An arginine on a helix marks one side of this site on a bacterial GIY-YIG domain-containing protein, next to a strand of hydrophobic and acidic residues. The binder is an antibody Fv, numbered sequentially along each chain.

Target: MRCFLYILKSLKDQEYYIGIAEDVEKRLKQHNAGKTFSTRSRRPFLLIYEEEHPTREAARKREMFLKSYAGVKEKRKIVNRIKNIGL

Starting design: VH: EVQLVESGGGLVQPGGSLRLSCAASGFSISIYPMHWVRQAPGKGLEWVASIIAQLGKTYYADSVKGRFTISADTSKNTAYLQMNSLRAEDTAVYYCARESLSSEHFDSLAYWGQGTLVTVSS VL: DIQMTQSPSSLSASVGDRVTITCRASQSISDYLAWYQQKPGKAPKLLIYSASSLASGVPSRFSGSRSGTDFTLTISSLQPEDFATYYCQQNYNVRWTFGQGTKVEIK

Predicted complex (target, then binder):
Amino acid sequence: MRCFLYILKSLKDQEYYIGIAEDVEKRLKQHNAGKTFSTRSRRPFLLIYEEEHPTREAARKREMFLKSYAGVKEKRKIVNRIKNIGL
Amino acid sequence: EVQLVESGGGLVQPGGSLRLSCAASGFSISIYPMHWVRQAPGKGLEWVASIIAQLGKTYYADSVKGRFTISADTSKNTAYLQMNSLRAEDTAVYYCARESLSSEHFDSLAYWGQGTLVTVSS
Amino acid sequence: DIQMTQSPSSLSASVGDRVTITCRASQSISDYLAWYQQKPGKAPKLLIYSASSLASGVPSRFSGSRSGTDFTLTISSLQPEDFATYYCQQNYNVRWTFGQGTKVEIK
């Protein structure tokens, strides 16, 4: 089953959130509606990046990489794009 | 499956007004930025306006600032371009477009509508 | 605003020719440059993003490169379907600007 890695920017704290979902739009709406307890206090969120993977396992491996120290440079490269659209 | 369909073009006199619509399907305009790009007959492409509906932010080219207003109605999944005080130089095909946020097309206009013609003439 | 100066304005070439189109930015824009192809009566189609990355479904005869503020679109062996107008576009900031276009005519 296809799964997406996605990155959100919190407009409250200006920090990022990395997750995976089969339906990114639905997941973003859940976060912004306050339905995810761990992100409720950080709302609202802006979707800044999404990336398709063939399986949930592949998406999870990518998520773990981008959350790790080894992935910090690549995460920075991805998130620096948001600066160029006036955020 | 992403589709953008412009409508509302036509003939209008200088000083007149027109509202263009961009009906979106396959995605939510509340999540993705929307853009208008125009092309005068026989001329090049010119960015006109952008909206980031989730942030409530709008941006305009200097050539249209103060005369054009971009907006979104998320319940209709439709973006609009209200054009006031129209001038002959506003005559163009108007396209709506959307960026890809995927790694493959992250920073470029991957999705375009078919365009709608606005003619400003006496 | 960032000016994008595109050259030439037009060119004629034969099938099989190598075609080069250039675009110069008025300031540094890093890799934030895209190339579009537009055929008469159609919307633009994305060819190259991030200065040198080939968009999905675009033939490998198309390539892009950057040297400082100078950007190049190359068609290694021109085909009849490549008759079109080509535009560069900076997306370094929200106030996007396009080059004026290069019309490629097949002899």

That arginine, target R81, forms a salt bridge with heavy D107, while heavy L101 pairs its backbone with target E50 on the strand. All structures and binding outcomes here are computed, and none has been tested experimentally.

## Mutant 1

Heavy S28->T + heavy I31->M + heavy Y32->N + light Y92->V is predicted to impair binding relative to the starting design. No reliable pose emerges. Originally, heavy I31 rests on target E25, L28 and L47, and heavy Y32 hydrogen-bonds to target E50. Asparagine may be too short for that bond, though any of the replacements could be responsible.

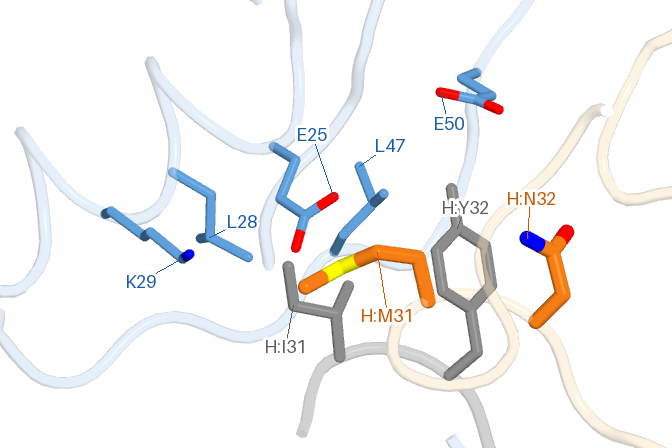
Heavy I31->M + heavy Y32->N near target E25, L28, L47 and E50, with old side chains gray, new ones orange and target residues blue. In every panel, a dashed line is a polar contact in that particular model; the discussion ignores those that don't recur across predictions.

## Mutant 2

With heavy I31->L + heavy F106->Q, the prediction is impaired binding, and the docking is uncertain. Heavy F106, in CDR-H3, lies against target Y49 and R81. Polar glutamine probably covers them less well, while leucine changes the branching at heavy 31.

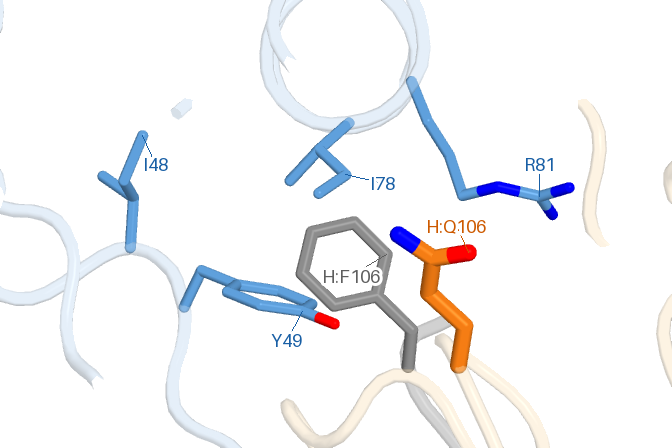
Heavy F106->Q beside target Y49 and R81.

## Mutant 3

Heavy I31->R + heavy L101->V is also predicted to impair binding, leaving no dependable pose. Both original side chains touch target L47. Arginine brings charge to this hydrophobic spot and valine has less reach, so either could loosen the packing.

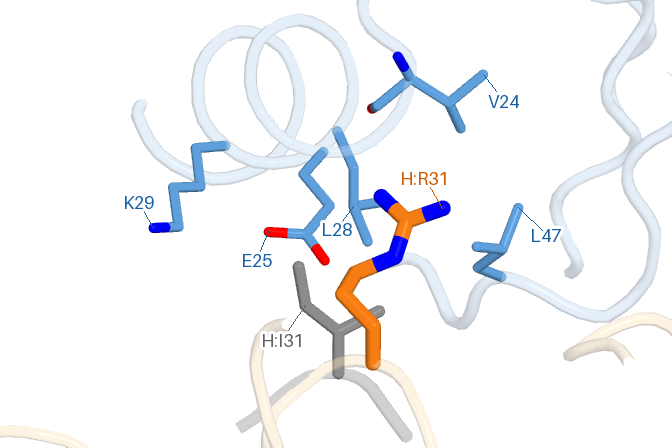
Heavy I31->R, overlaid on the earlier pose, near target E25, L28 and L47.

## Mutant 4

For heavy I31->E + heavy Y32->K + heavy I52->L + light N91->Q, predicted binding is impaired. The new contacts cannot be resolved. Glutamate at heavy 31 would face target E25, a plausible repulsion, and the other replacements alter side chains that meet target E50, L87 and, marginally, R81.

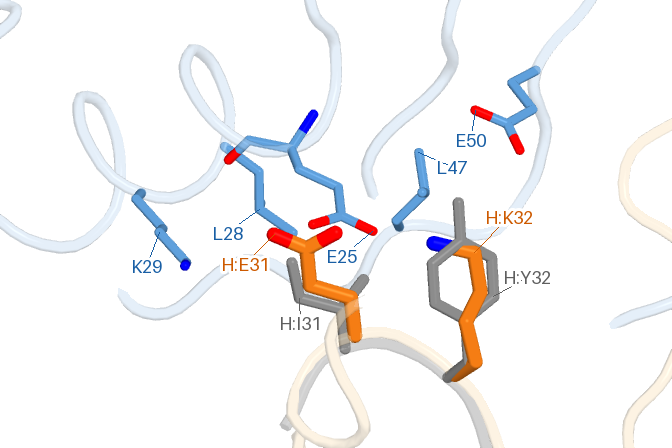
Heavy I31->E + heavy Y32->K, overlaid on the earlier pose, near target E25, L28 and E50.

## Mutant 5

Heavy S103->A + heavy F106->L is predicted to improve binding, and the pair becomes the running best. Alanine touches target Y49 as serine did, and leucine keeps the packing on target Y49 and R81. Heavy 106 thus appears not to need a ring, but the unchanged partners do not explain the gain.

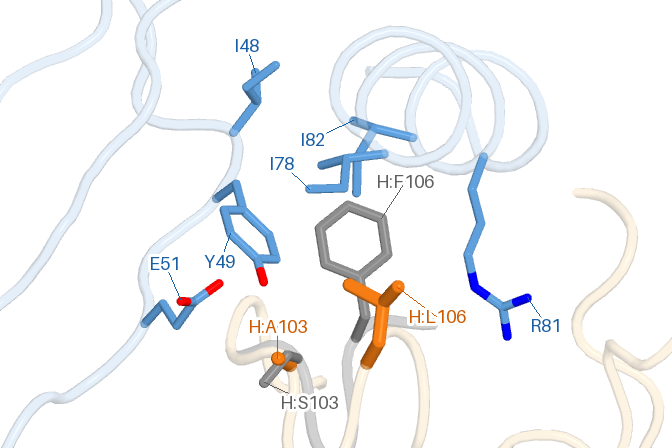
Heavy S103->A + heavy F106->L around target Y49 and R81.

## Mutant 6

Heavy I31->E + heavy L101->A + light S50->L + light Y92->K is predicted to impair binding severely. The complex has no trustworthy pose. Alanine likely gives up the hold of heavy L101 on target L47 and I48, and an acid again faces target E25. Both light positions only graze the target beforehand.

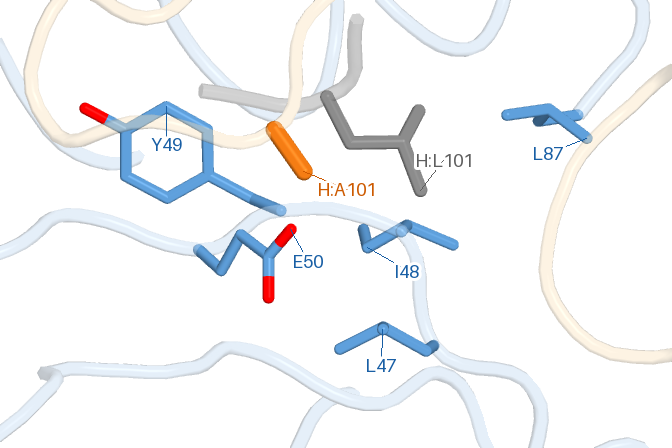
Heavy L101->A, overlaid on the earlier pose, beside target L47, I48 and E50.

## Mutant 7

Heavy Q54->L + heavy L106->D greatly impairs predicted binding, with no convincing placement. Heavy Q54, in CDR-H2, lies on target L46, and heavy L106 on target Y49 and R81. Aspartate might seem to suit the arginine, but it removes a hydrophobic surface and adds charge beside heavy D107. The leucine's share is unknown.

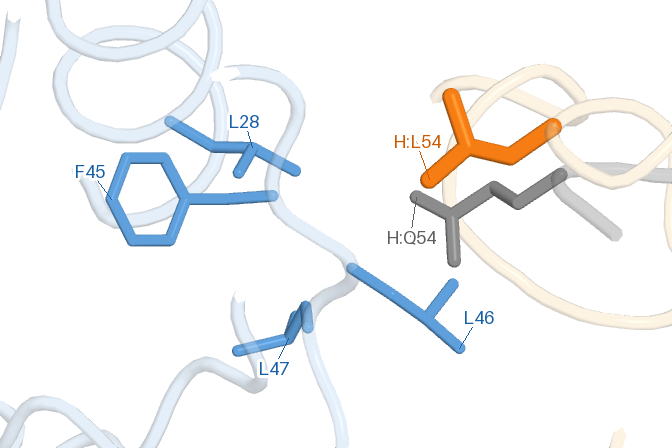
Heavy Q54->L near target F45, L46 and L47.

## Mutant 8

With heavy L101->W + heavy A103->V, binding is predicted to be strongly impaired. No clear pose remains. Both positions lie against the target strand at L47 to Y49, where extra bulk may obstruct the close approach needed for backbone pairing.

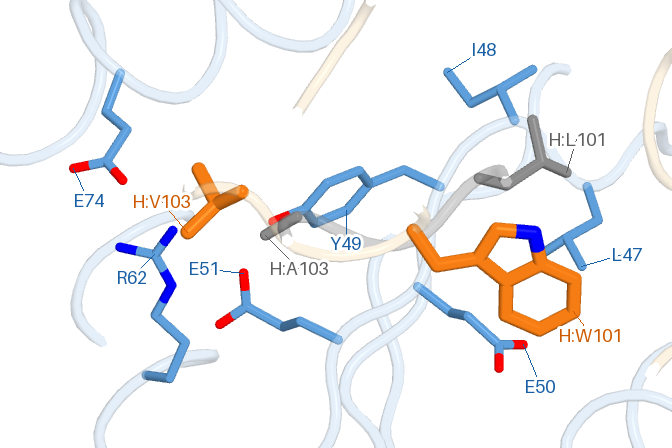
Heavy L101->W + heavy A103->V along target L47 to E51.

## Mutant 9

Heavy F27->R + heavy I31->Y is predicted to impair binding. Where phenylalanine only brushed target E25, arginine packs on it and forms a salt bridge with target E50. However, heavy Y31 and Y32 both lose contact with target L47. That loss may outweigh the new bridge and the contacts gained in CDR-H2.

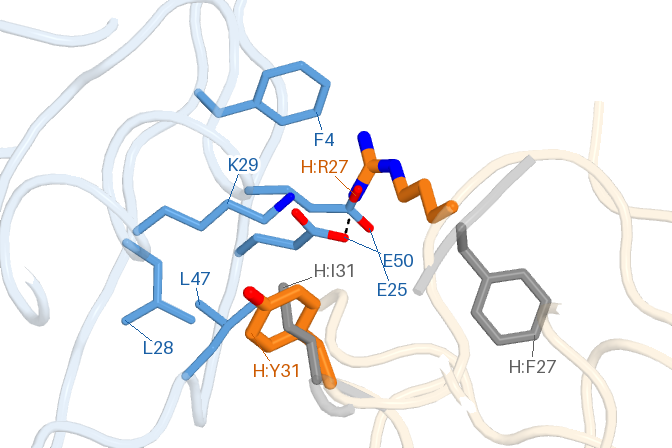
Heavy F27->R + heavy I31->Y near target E25, L28, L47 and E50.

## Mutant 10

Heavy Q54->M + heavy A103->S is predicted to improve binding greatly, making this the running best. Methionine stays on target L46, plausibly a better match for leucine than a polar amide. The restored serine keeps target Y49, adds E51 and pairs its backbone with E50. Heavy I52 and L55 gain contacts with target G86 and L87, respectively, while light D31 loses a salt bridge to target R81. Neither replacement can be credited alone.

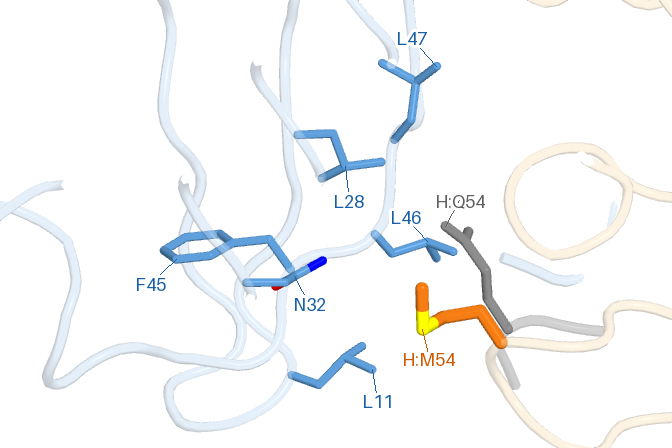
Heavy Q54->M beside target L46 and L47.

## Mutant 11

For heavy A53->I + heavy E99->Q + heavy E104->S + light V94->T, the prediction is improved binding, and all are carried forward. The contacts offer little explanation. Heavy 53 and 104 have no stable partner, heavy 99 still skims target I85, and light T94 retains valine's packing on I85 and backbone bond to target N84. Light Y32 even loses its bond to N84. Shedding glutamates may ease repulsion from the acidic strand.

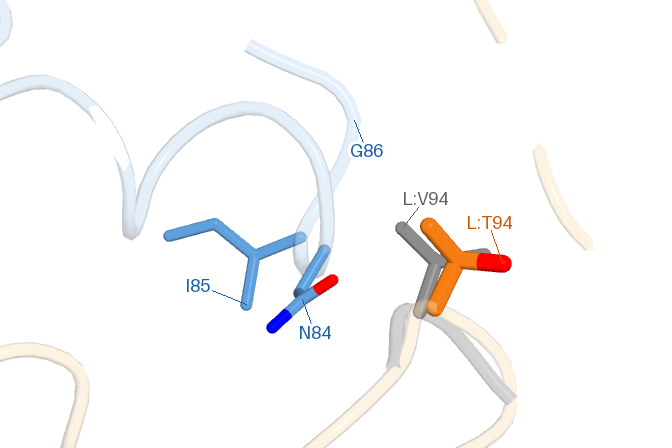
Light V94->T beside target N84 and I85.

## Mutant 12

Heavy S28->V + heavy L106->M impairs predicted binding. Heavy V28 preserves the backbone bond to target E25, but methionine touches only target R81, letting go of Y49. Heavy Y32 also stops packing on target E50. Hydrophobicity alone seems insufficient at heavy 106.

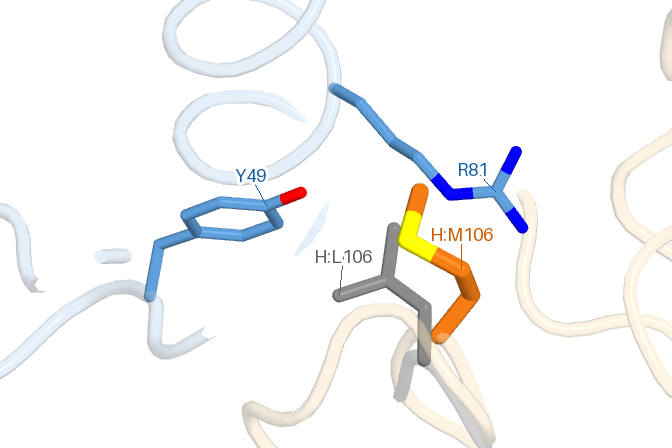
Heavy L106->M with target Y49 and R81.

## Mutant 13

A large impairment of binding is predicted for heavy Y32->F + heavy S103->T. Phenylalanine lacks the hydroxyl that bonds to target E50. Threonine keeps its backbone bond to E50 but leaves target Y49, and light T94 loses its bond to target N84. Small chemical changes appear costly along this strand.

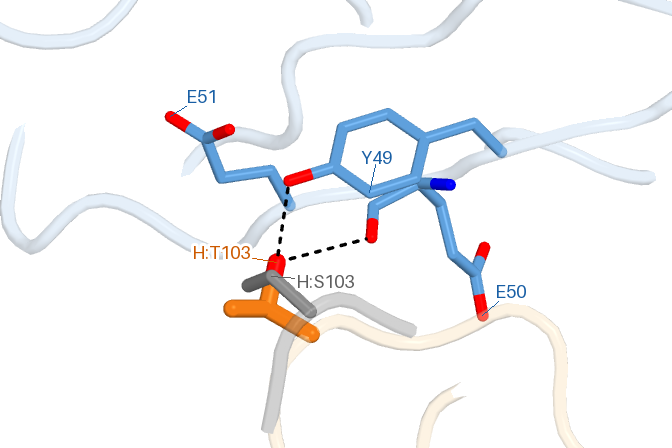
Heavy S103->T beside target Y49, E50 and E51.

## Mutant 14

Heavy I52->V + heavy L101->Y + heavy D107->S + light Y32->L is predicted to impair binding sharply. Tyrosine extends to target Y49 and L87, and light L32 settles on target R81 and N84. Yet serine forfeits the salt bridge to R81, valine nearly loses the target G86 and L87 loop, and light T94 releases N84. The added packing apparently cannot compensate.

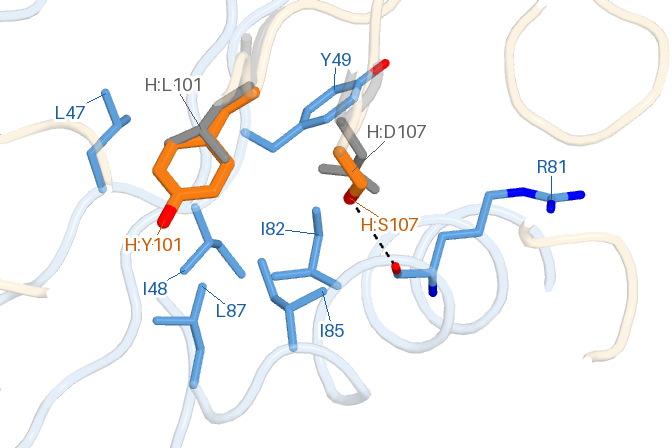
Heavy L101->Y + heavy D107->S among target L47, Y49, R81 and I85.

## Mutant 15

Heavy F27->T + heavy S102->L leaves predicted binding about the same, so the running best stands. At formerly marginal positions, threonine hydrogen-bonds to target E25 and leucine packs on target F4, E50 and E51. Light Y32 regains target N84, but heavy K57 and light T94 lose their bonds to target G86 and N84. Gains and losses may cancel.

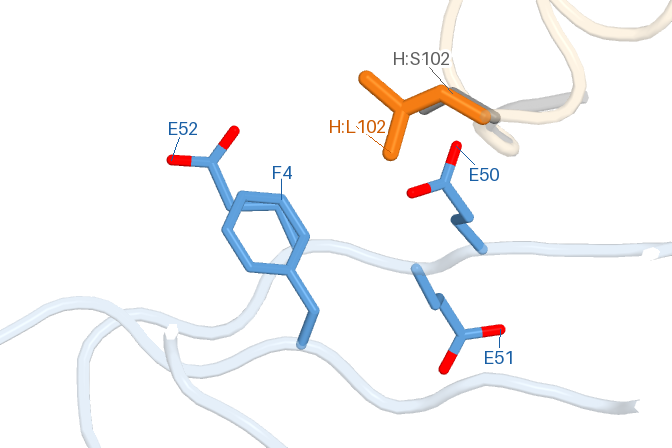
Heavy S102->L near target F4, E50 and E51.

## Mutant 16

With heavy I31->V + heavy L106->I, predicted binding is essentially unchanged, and the pair is not kept. Valine still meets target E25, L28 and L47, and isoleucine still spans target Y49 and R81. Compact, branched hydrophobic side chains seem acceptable at both positions.

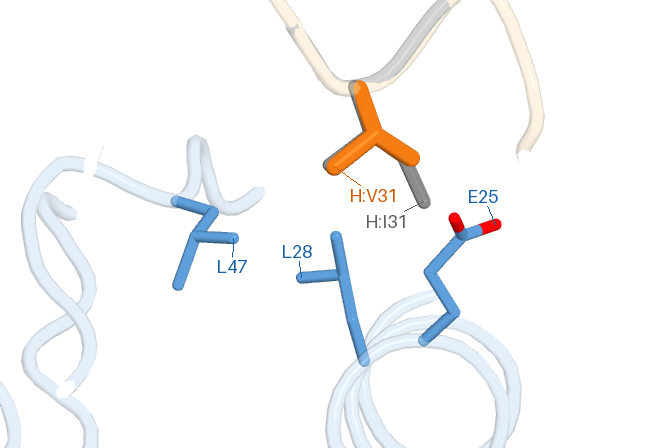
Heavy I31->V against target E25, L28 and L47.

## Mutant 17

Heavy Y32->F + heavy L101->K + heavy D107->G + light N93->D is predicted to impair binding substantially. Lysine abandons target L47 and I48 for the acidic E25 and E50. Heavy 32, 101 and 103 all lose their hydrogen bonds to E50, and glycine removes the salt bridge to target R81. Light 93 remains peripheral. New backbone bonds to R81 seem a poor exchange.

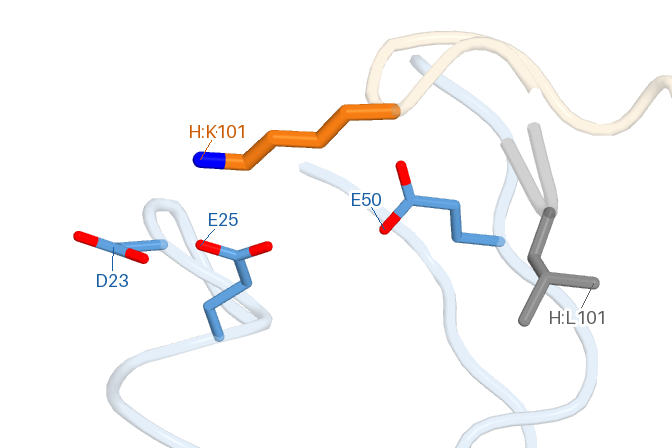
Heavy L101->K near target E25 and E50, with the old binder overlaid on the new pose.

## What the target favors

Mutant 11 is the overall best, with a confidently modelled interface and much improved predicted binding over the start. It carries heavy A53->I + heavy Q54->M + heavy E99->Q + heavy E104->S + heavy F106->L + light V94->T.

Final design: VH: EVQLVESGGGLVQPGGSLRLSCAASGFSISIYPMHWVRQAPGKGLEWVASIIIMLGKTYYADSVKGRFTISADTSKNTAYLQMNSLRAEDTAVYYCARQSLSSSHLDSLAYWGQGTLVTVSS VL: DIQMTQSPSSLSASVGDRVTITCRASQSISDYLAWYQQKPGKAPKLLIYSASSLASGVPSRFSGSRSGTDFTLTISSLQPEDFATYYCQQNYNTRWTFGQGTKVEIK

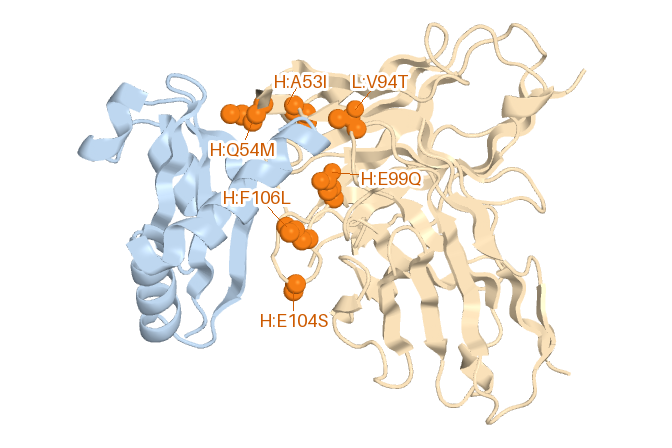
The final complex, with the target pale blue, the binder pale orange and side chains that differ from the start as orange spheres.

The predictions favor a binder that follows the target strand closely. Heavy L101 covers target L47 and I48, and it joins the small heavy S103 in backbone pairing with target E50, which also accepts the hydroxyl of heavy Y32. Target R81 is best served by aspartate at heavy 107, with leucine or isoleucine at heavy 106 spanning R81 and target Y49.

Around this core, the models prefer isoleucine or valine at heavy 31 for target L28 and L47, and hydrophobic heavy I52, M54 and L55 for the patch formed by target L11, L46 and L87. Light T94 holds target N84 and I85.

The predictions argue against charge or bulk at heavy 31 and 101, larger side chains at heavy 103, polar ones at heavy 106, and losing the heavy Y32 hydroxyl or heavy D107 charge. Since every mutant combines replacements, these preferences are inferred from recurring patterns.